The target is azurin from Achromobacter denitrificans.

Target sequence: AQCEATIESNDAMQYNLKEMVVDKSCKQFTVHLKHVGKMAKVAMGHNWVLTKEADKQGVATDGMNAGLAQDYVKAGDTRVIAHTKVIGGGESDSVTFDVSKLTPGEAYAYFCSFPGHWAMMKGTLKLSN

Starting minibinder: DRVVRLVFAVLDEMEALIEHAPYRPEQRQGFRDAWDFLYAFAKRPAADPPKNRTALEALHIQLLNFKGRMEEVGAREERRRRARQ

Computed backbone of the complex, before any changes:
């Protein structure tokens, strides 16, 4: 079973994927985020943040207030299942989370929490059938 | 304060794009949602500019980059419209 995925982000505020599927047989799942652009982290930084779909807006709001020094994710935010660091052009970061944190049938979203990016940089995540 | 004026000037320019650019409905709504969020976010640090100068300067840069993306999406949609005519 494939228990990892690579997702790219760029200087045009885009991910290259709109959907990610986690094989239900995986104990852990790893996401590798790459920034294939050239712009600096402060100007066009990207991360990958996983939440329940219903929690996305609140996490994005609190993350914006947390600032870049906290990777635009509020410290100790229990709504966040997993997140990468904010990376700039040419950088990569990976995060691994326990698949047991996912509930079958629940709607999950991933997005970039860099201020305003979540409106365009978003996708869905689900367990396989 | 000068940085406050710059921040809100960019927000005004973004709002004009939302209203006038040839976005698809879902793109327009997404940009409107982001704008509402960013506008509300900007109001706090704008209330005390000396204390929040670094954050306001960073926000100004972020807004300029976001506006640039909005402009590119609009230009892409305009090209699609012309290609269909």
């Amino acid at each position: 079973a494939q228990c990892e995925a690579t997702i790219e982000s760029n200087d045009a505020m885009q991910y290259n994927l709109k959907e990610m599927v986690v094989d239900k047989s995986c104990k852990q799942f790893t996401v590798h985020l790459k920034h294939v652009g050239k712009m600096a982290k402060v100007a066009m930084g990207h991360n990958w943040v996983l939440t329940k779909e219903a929690d996305k807006q609140g996490v994005a709001t609190d993350g914006m207030n947390a600032g870049l020094a906290q990777d635009y994710v509020k410290a100790g935010d229990t709504r966040v299942i997993a997140h990468t660091k904010v990376i700039g052009g040419g950088e990569s970061d990976s995060v691994t989370f326990d698949v047991s944190k996912l509930t079958p049938g629940e709607a999950y979203a991933y997005f970039c929490s860099f201020p305003g990016h979540w409106a365009m940089m978003k996708g869905t995540l689900k367990l396989s059938n | 304060d000068r940085v406050v004026r710059l921040v809100f000037a960019v927000l005004d320019e973004m709002e004009a794009l939302i209203e006038h650019a040839p976005y698809r409905p879902e793109q327009r709504q997404g940009f409107r949602d982001a704008w509402d969020f960013l506008y509300a976010f900007a109001k706090r640090p704008a209330a005390d500019p000396p204390k929040n100068r670094t954050a306001l300067e960073a926000l100004h840069i972020q807004l300029l980059n976001f506006k640039g993306r909005m402009e590119e999406v609009g230009a892409r949609e305009e090209r699609r419209r012309r290609a269909r005519q």

All structures and changes in binding described here are computed, and none has been checked by experiment.

Provided Gln62 to Leu and Asn65 to Tyr are present, the binder's hold on the target is predicted to loosen. Both replace small polar amides in helix 3 with more hydrophobic groups. Neither this mutant nor the starting design, which is our baseline, can be placed reliably on azurin, so no contact explains the loss.

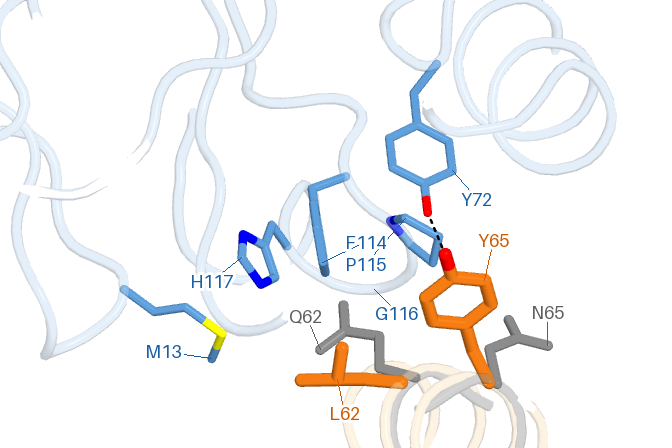
Gln62 to Leu and Asn65 to Tyr near target Met13, Tyr72 and Pro115, with the old binder laid onto the new pose, old side chains gray, new ones orange and target residues blue. In every panel, a dashed line is a polar contact in that particular model; the discussion ignores those that don't recur across predictions.

Against the target, the mutant with Phe41 to Gly, Phe66 to Leu and Arg69 to Phe is expected to perform on par with the baseline. Helix 2 loses a ring at 41, while helix 3 loses one at 66 and gains one at 69. With the binding geometry uncertain, we cannot tell whether these effects are small or cancel.

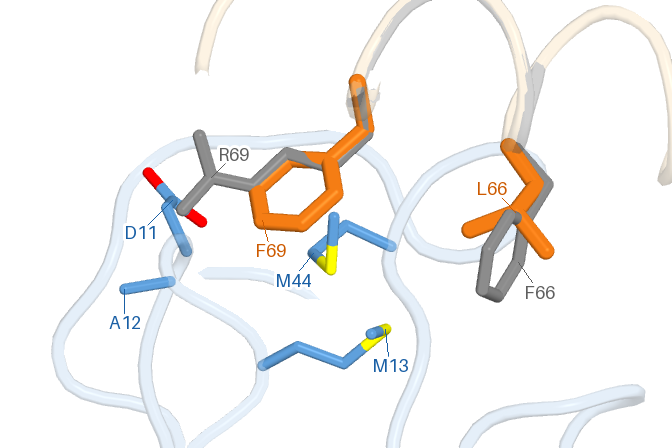
Arg69 to Phe and Phe66 to Leu near target Ala12, Met13 and Met44, with the old binder overlaid on the new pose.

Arg69 to Leu on its own: a predicted wash. There is still no dependable pose, but the result suggests that the baseline gains little from a positive charge at this point on helix 3.

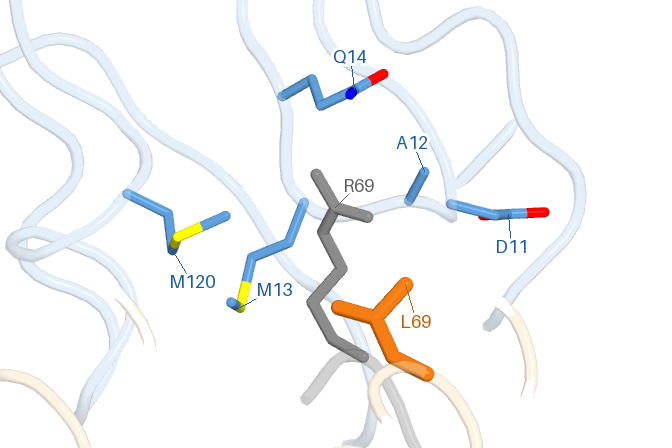
Arg69 to Leu beside target Asp11, Ala12 and Met13.

With Leu38 to Val in place, the modelled hold loosens. Valine is shorter than leucine and, because it branches next to the backbone, less comfortable in a helix. Either property could matter in helix 2, and the uncertain pose cannot distinguish them.

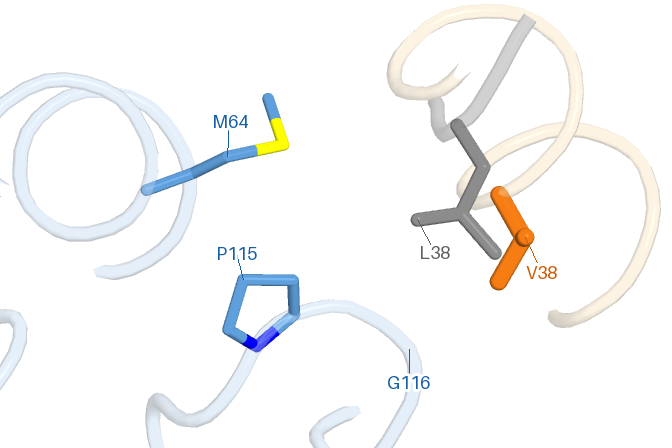
Leu38 to Val with target Met64, Pro115 and Gly116.

The Gly30 to Leu mutant is predicted to perform worse than the baseline. A bulky side chain appears in helix 2 where there was none. Crowding is a possible cause, though we have no trustworthy contacts to support it.

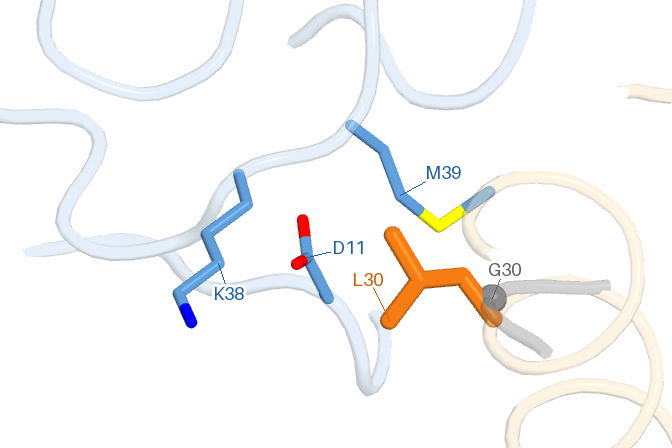
Gly30 to Leu near target Asp11, Lys38 and Met39, with the old binder superposed on the new pose.

Arg24 to Ala, Gln62 to Asn and Arg69 to Phe together: a computed impairment. The binder loses positive charges from a loop and from helix 3, and its amide at 62 is shortened. The complex remains poorly defined, and no single mutation can be blamed.

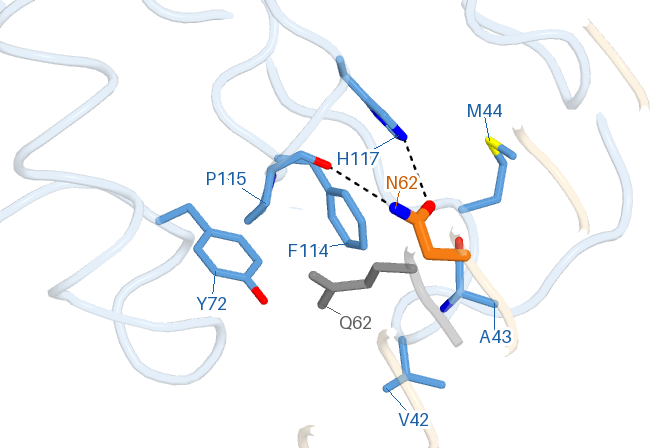
Gln62 to Asn among target Val42, Tyr72, Phe114 and Pro115.

When Phe41 to Ala, Gln62 to Asn and Phe66 to Leu are present, the binder's hold is expected to stay about the same. All three shrink side chains in helices 2 and 3. Shortening residue 62 therefore does not always come with a net loss, at least in a binder with no settled pose.

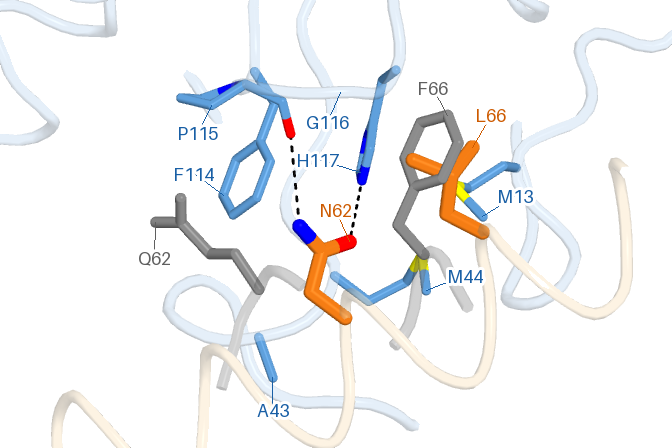
Gln62 to Asn and Phe66 to Leu near target Met13, Phe114 and Pro115.

Against the target, the mutant with Phe66 to Trp and Arg76 to Ser probably performs worse than the baseline, though this prediction is tentative. Helix 3 gains a larger ring and loses a charge, with no reliable contacts to interpret. The starting design remains the baseline.

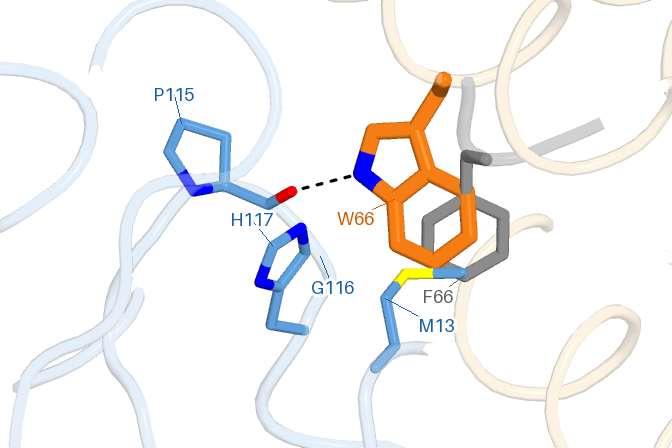
Phe66 to Trp beside target Met13, Gly116 and His117.

Phe41 to Gly, Ala55 to Asn and Ala58 to His: a large predicted improvement. The binder now has a pose we can read. In helix 3, Asn55 hydrogen bonds to the backbone of target Asn65, and the ring of His58 rests against target Val42 and Leu68. Gly41, in helix 2, only grazes target Met64.

Plausibly the longer side chains supply a polar partner and packing surface that alanine cannot, while losing the phenyl ring lets helix 2 approach. None of the three is tested alone, however, and Gly41 has already appeared in a mutant with no net gain. All three carry forward into the new baseline.

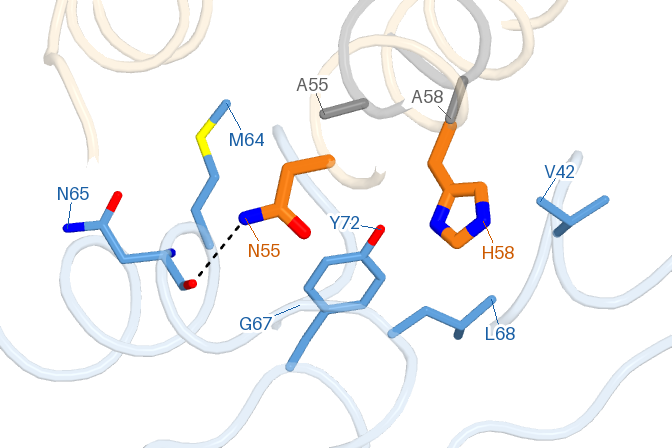
Ala58 to His and Ala55 to Asn with target Val42, Asn65 and Leu68.

Provided the binder has Asn65 to Ala and Phe66 to Met, its predicted hold tightens slightly. In helix 3, residue 65 exchanges contact with target Met39 for Ala43. Met66 keeps the phenylalanine's contacts with target Met13 and Gly116 but gives up His117 and Met120. Nearby, binder Ile61 gains target Val42, and binder Gln62 gains target Ala43 and Pro115. A smaller residue and a more flexible one may together let the helix settle more closely. Both join the baseline.

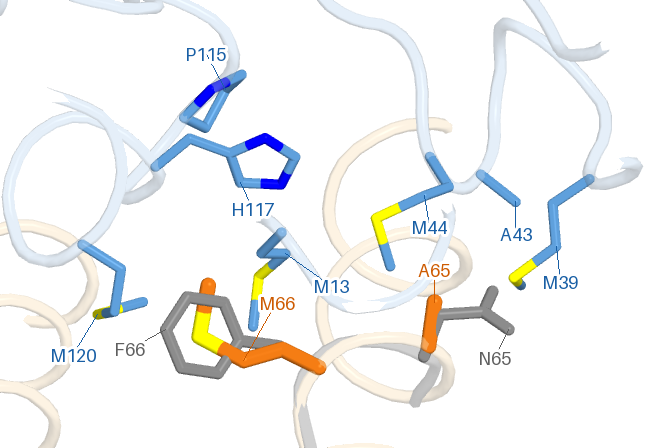
Phe66 to Met and Asn65 to Ala near target Met13, Met39 and Ala43.

The Arg69 to Phe mutant is computed to perform on par with this baseline. The arginine in helix 3 lies against target Ala12 and Met13 and hydrogen bonds to the Ala12 backbone. Phenylalanine keeps the packing without the bond, and binder Gln62 loses touch with target Pro115. The bond may be worth little because water can substitute for it. Arg69 stays.

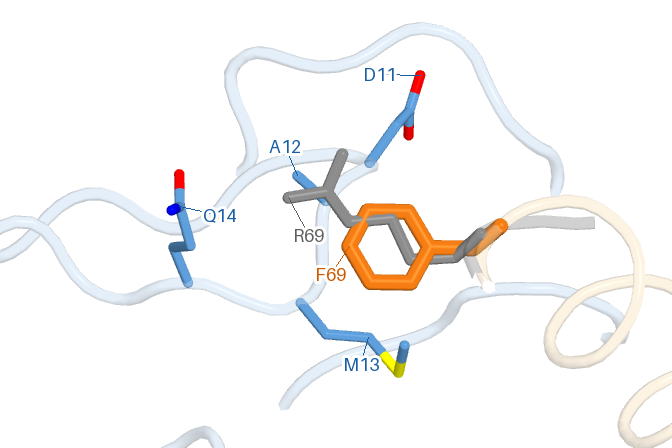
Arg69 to Phe beside target Ala12 and Met13.

Gln27 to Arg combined with Arg69 to Phe: an expected wash. Residue 27, in helix 2, makes no lasting contact with azurin in either form, so its new charge has no evident partner. Phe69 again retains packing on target Ala12 and Met13 while dropping the hydrogen bond. Neither mutation is kept.

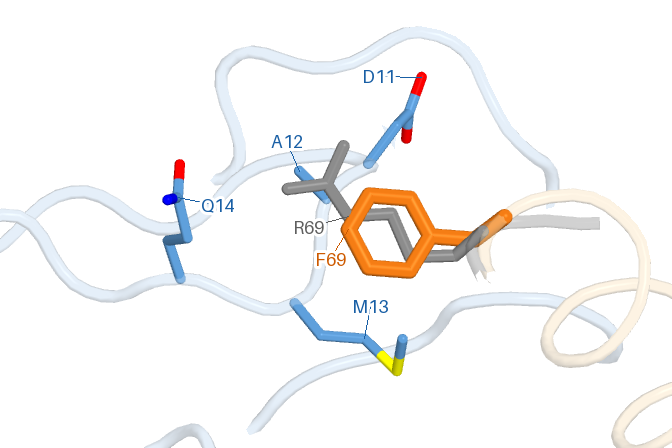
Arg69 to Phe with target Asp11, Ala12, Met13 and Gln14.

With Gln62 to Asn, Met66 to Leu and Arg69 to Phe in helix 3, the binder's hold is predicted to loosen greatly. Gln62 hydrogen bonds to target Tyr72 and the Val42 backbone while touching Ala43, Phe114 and Pro115. Asparagine, one carbon shorter, loses both bonds, keeps Phe114 and bonds to the Pro115 backbone instead. Leu66 retains target Met13 but loses Gly116, and Phe69 behaves as before.

Because Phe69 alone is about neutral, suspicion falls on 62, 66 or the combination. Asn62 and Leu66 were tolerated in an earlier mutant, perhaps because the starting design had no well-formed contacts to spoil.

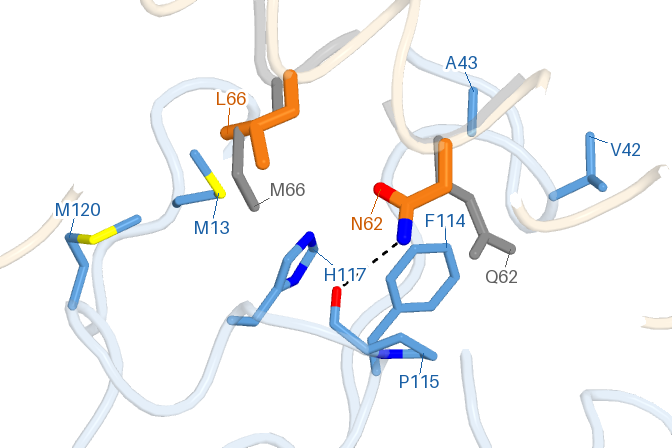
Gln62 to Asn and Met66 to Leu among target Met13, Val42, Phe114 and Pro115.

Against the target, the Arg69 to Leu mutant is modelled as roughly equal to the baseline. Leucine still touches target Ala12, but the backbone bond and the Met13 contact go, as does the contact of binder Gln62 with target Pro115. Position 69 again looks tolerant, and the baseline is unchanged.

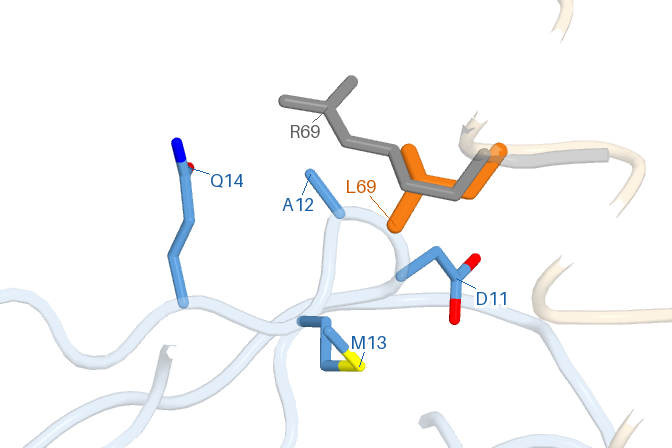
Arg69 to Leu near target Ala12 and Met13.

Pro45 to Phe: a slight predicted improvement. Proline makes no steady contact from this spot in helix 2, whereas the phenyl ring reaches target Met64 and Asn65. Methionine's flexible, sulfur-containing side chain is a good partner for an aromatic ring, and removing proline may also help the helix. The gain may be limited by losses elsewhere: binder Lys51 gives up its packing and backbone hydrogen bond with target Ala66, and binder Gln62 leaves target Ala43. Phe45 enters the baseline.

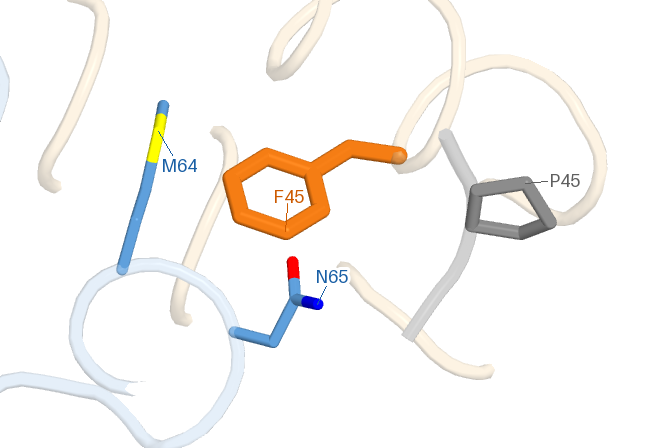
Pro45 to Phe beside target Met64 and Asn65.

Provided Phe45 to Ser and Gln62 to Trp are present, the computed hold loosens sharply. Serine forfeits the packing on target Met64 and Asn65. Tryptophan touches target Ala43 and His117 as well as Phe114 and Pro115, but makes neither of glutamine's hydrogen bonds, and binder Arg69 slips off target Met13. Since adding Phe45 brought only a slight gain, Trp62 may account for much of the loss, although this mutant cannot separate the two.

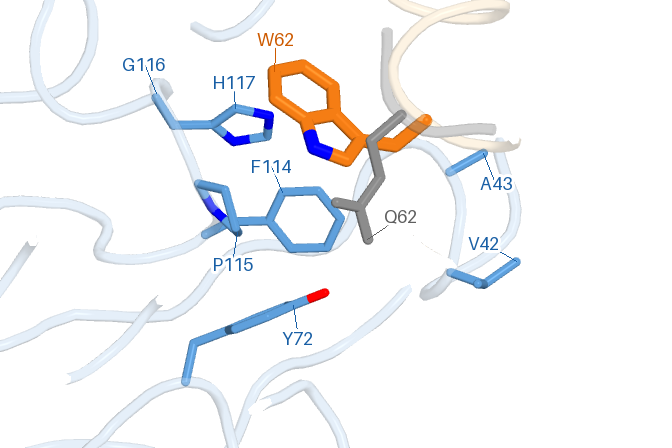
Gln62 to Trp among target Val42, Tyr72, Phe114, Pro115 and His117.

The Asp33 to Ile mutant is expected to perform about as well as the baseline. From helix 2, aspartate only brushes target Trp118 and Ala119, while isoleucine packs against both. Binder Ala34, however, loses target Gly116, which may offset the added hydrophobic contact. Asp33 is retained.

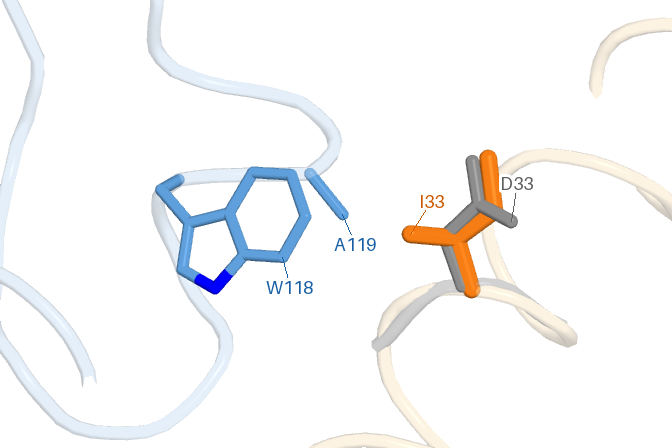
Asp33 to Ile next to target Trp118 and Ala119.

Phe31 to Trp, Phe37 to His and Gln62 to Trp: a predicted impairment. In helix 2, Trp31 keeps target Met120 and adds Met13, which binder Arg69 loses. The smaller, more polar His37 holds target Ala60, Met64, Pro115 and Trp118 but no longer reaches Thr61 or Gly116. Trp62 packs against target Ala43, Tyr72, Phe114 and Pro115, again without glutamine's hydrogen bonds. Poorer coverage of a nonpolar patch and the missing bonds are both plausible causes. None of these mutations is carried forward.

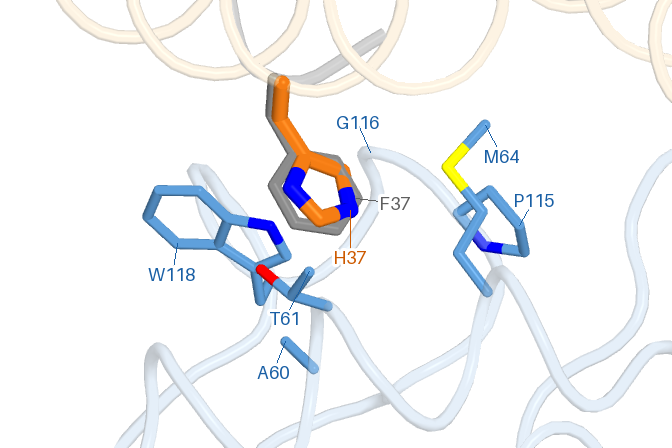
Phe37 to His with target Thr61, Met64, Pro115, Gly116 and Trp118.

The best design overall carries Phe41 to Gly, Pro45 to Phe, Ala55 to Asn, Ala58 to His, Asn65 to Ala and Phe66 to Met. It is predicted to bind far better than the start, and its interface is modelled with confidence.

Final sequence: DRVVRLVFAVLDEMEALIEHAPYRPEQRQGFRDAWDFLYAGAKRFAADPPKNRTNLEHLHIQLLAMKGRMEEVGAREERRRRARQ

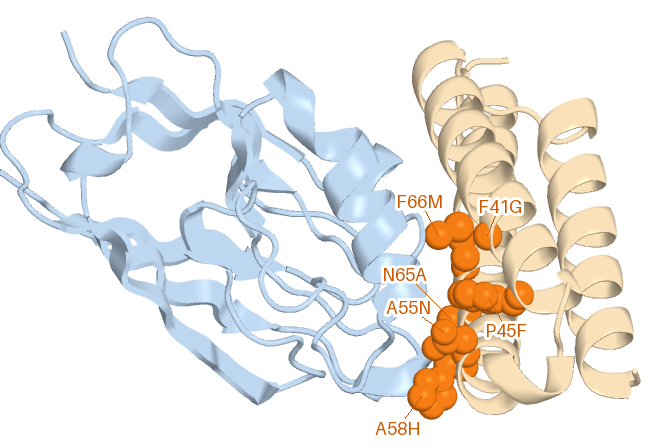
The whole final complex, with the target pale blue, the binder pale orange and the side chains that differ from the start as orange spheres.

The predictions favor a binder that covers azurin's largely hydrophobic surface with two helices and adds a few well-placed hydrogen bonds. On helix 2, this means nonpolar side chains. Phe37 spans the patch around target Met64, Pro115 and Trp118, Leu38 meets target Pro115 and Gly116, and Phe31 and Ala34 cover target Met120. A ring at binder position 45 helps modestly, next to Arg44, which hydrogen bonds to target Asn65. Glycine at 41 belongs to the favored combination, though its own share is unknown.

On helix 3, the models favor a hydrogen-bonding side chain at 55 and a ring at 58 against target Val42 and Leu68, with binder Leu59 and Ile61 adding nonpolar packing. Glutamine at 62 has the length and polarity to reach both target Tyr72 and the Val42 backbone. A small residue at binder position 65 paired with methionine at 66 is slightly preferred, while 69 accepts arginine, leucine or phenylalanine.

The predictions argue against valine at 38 and leucine at 30, each tested alone on the starting design, and show no net reward for isoleucine at 33. Above all, they suggest leaving Gln62 in place: it is never changed alone, but once the pose is defined, every mutant that shortens or enlarges it is predicted to bind more weakly.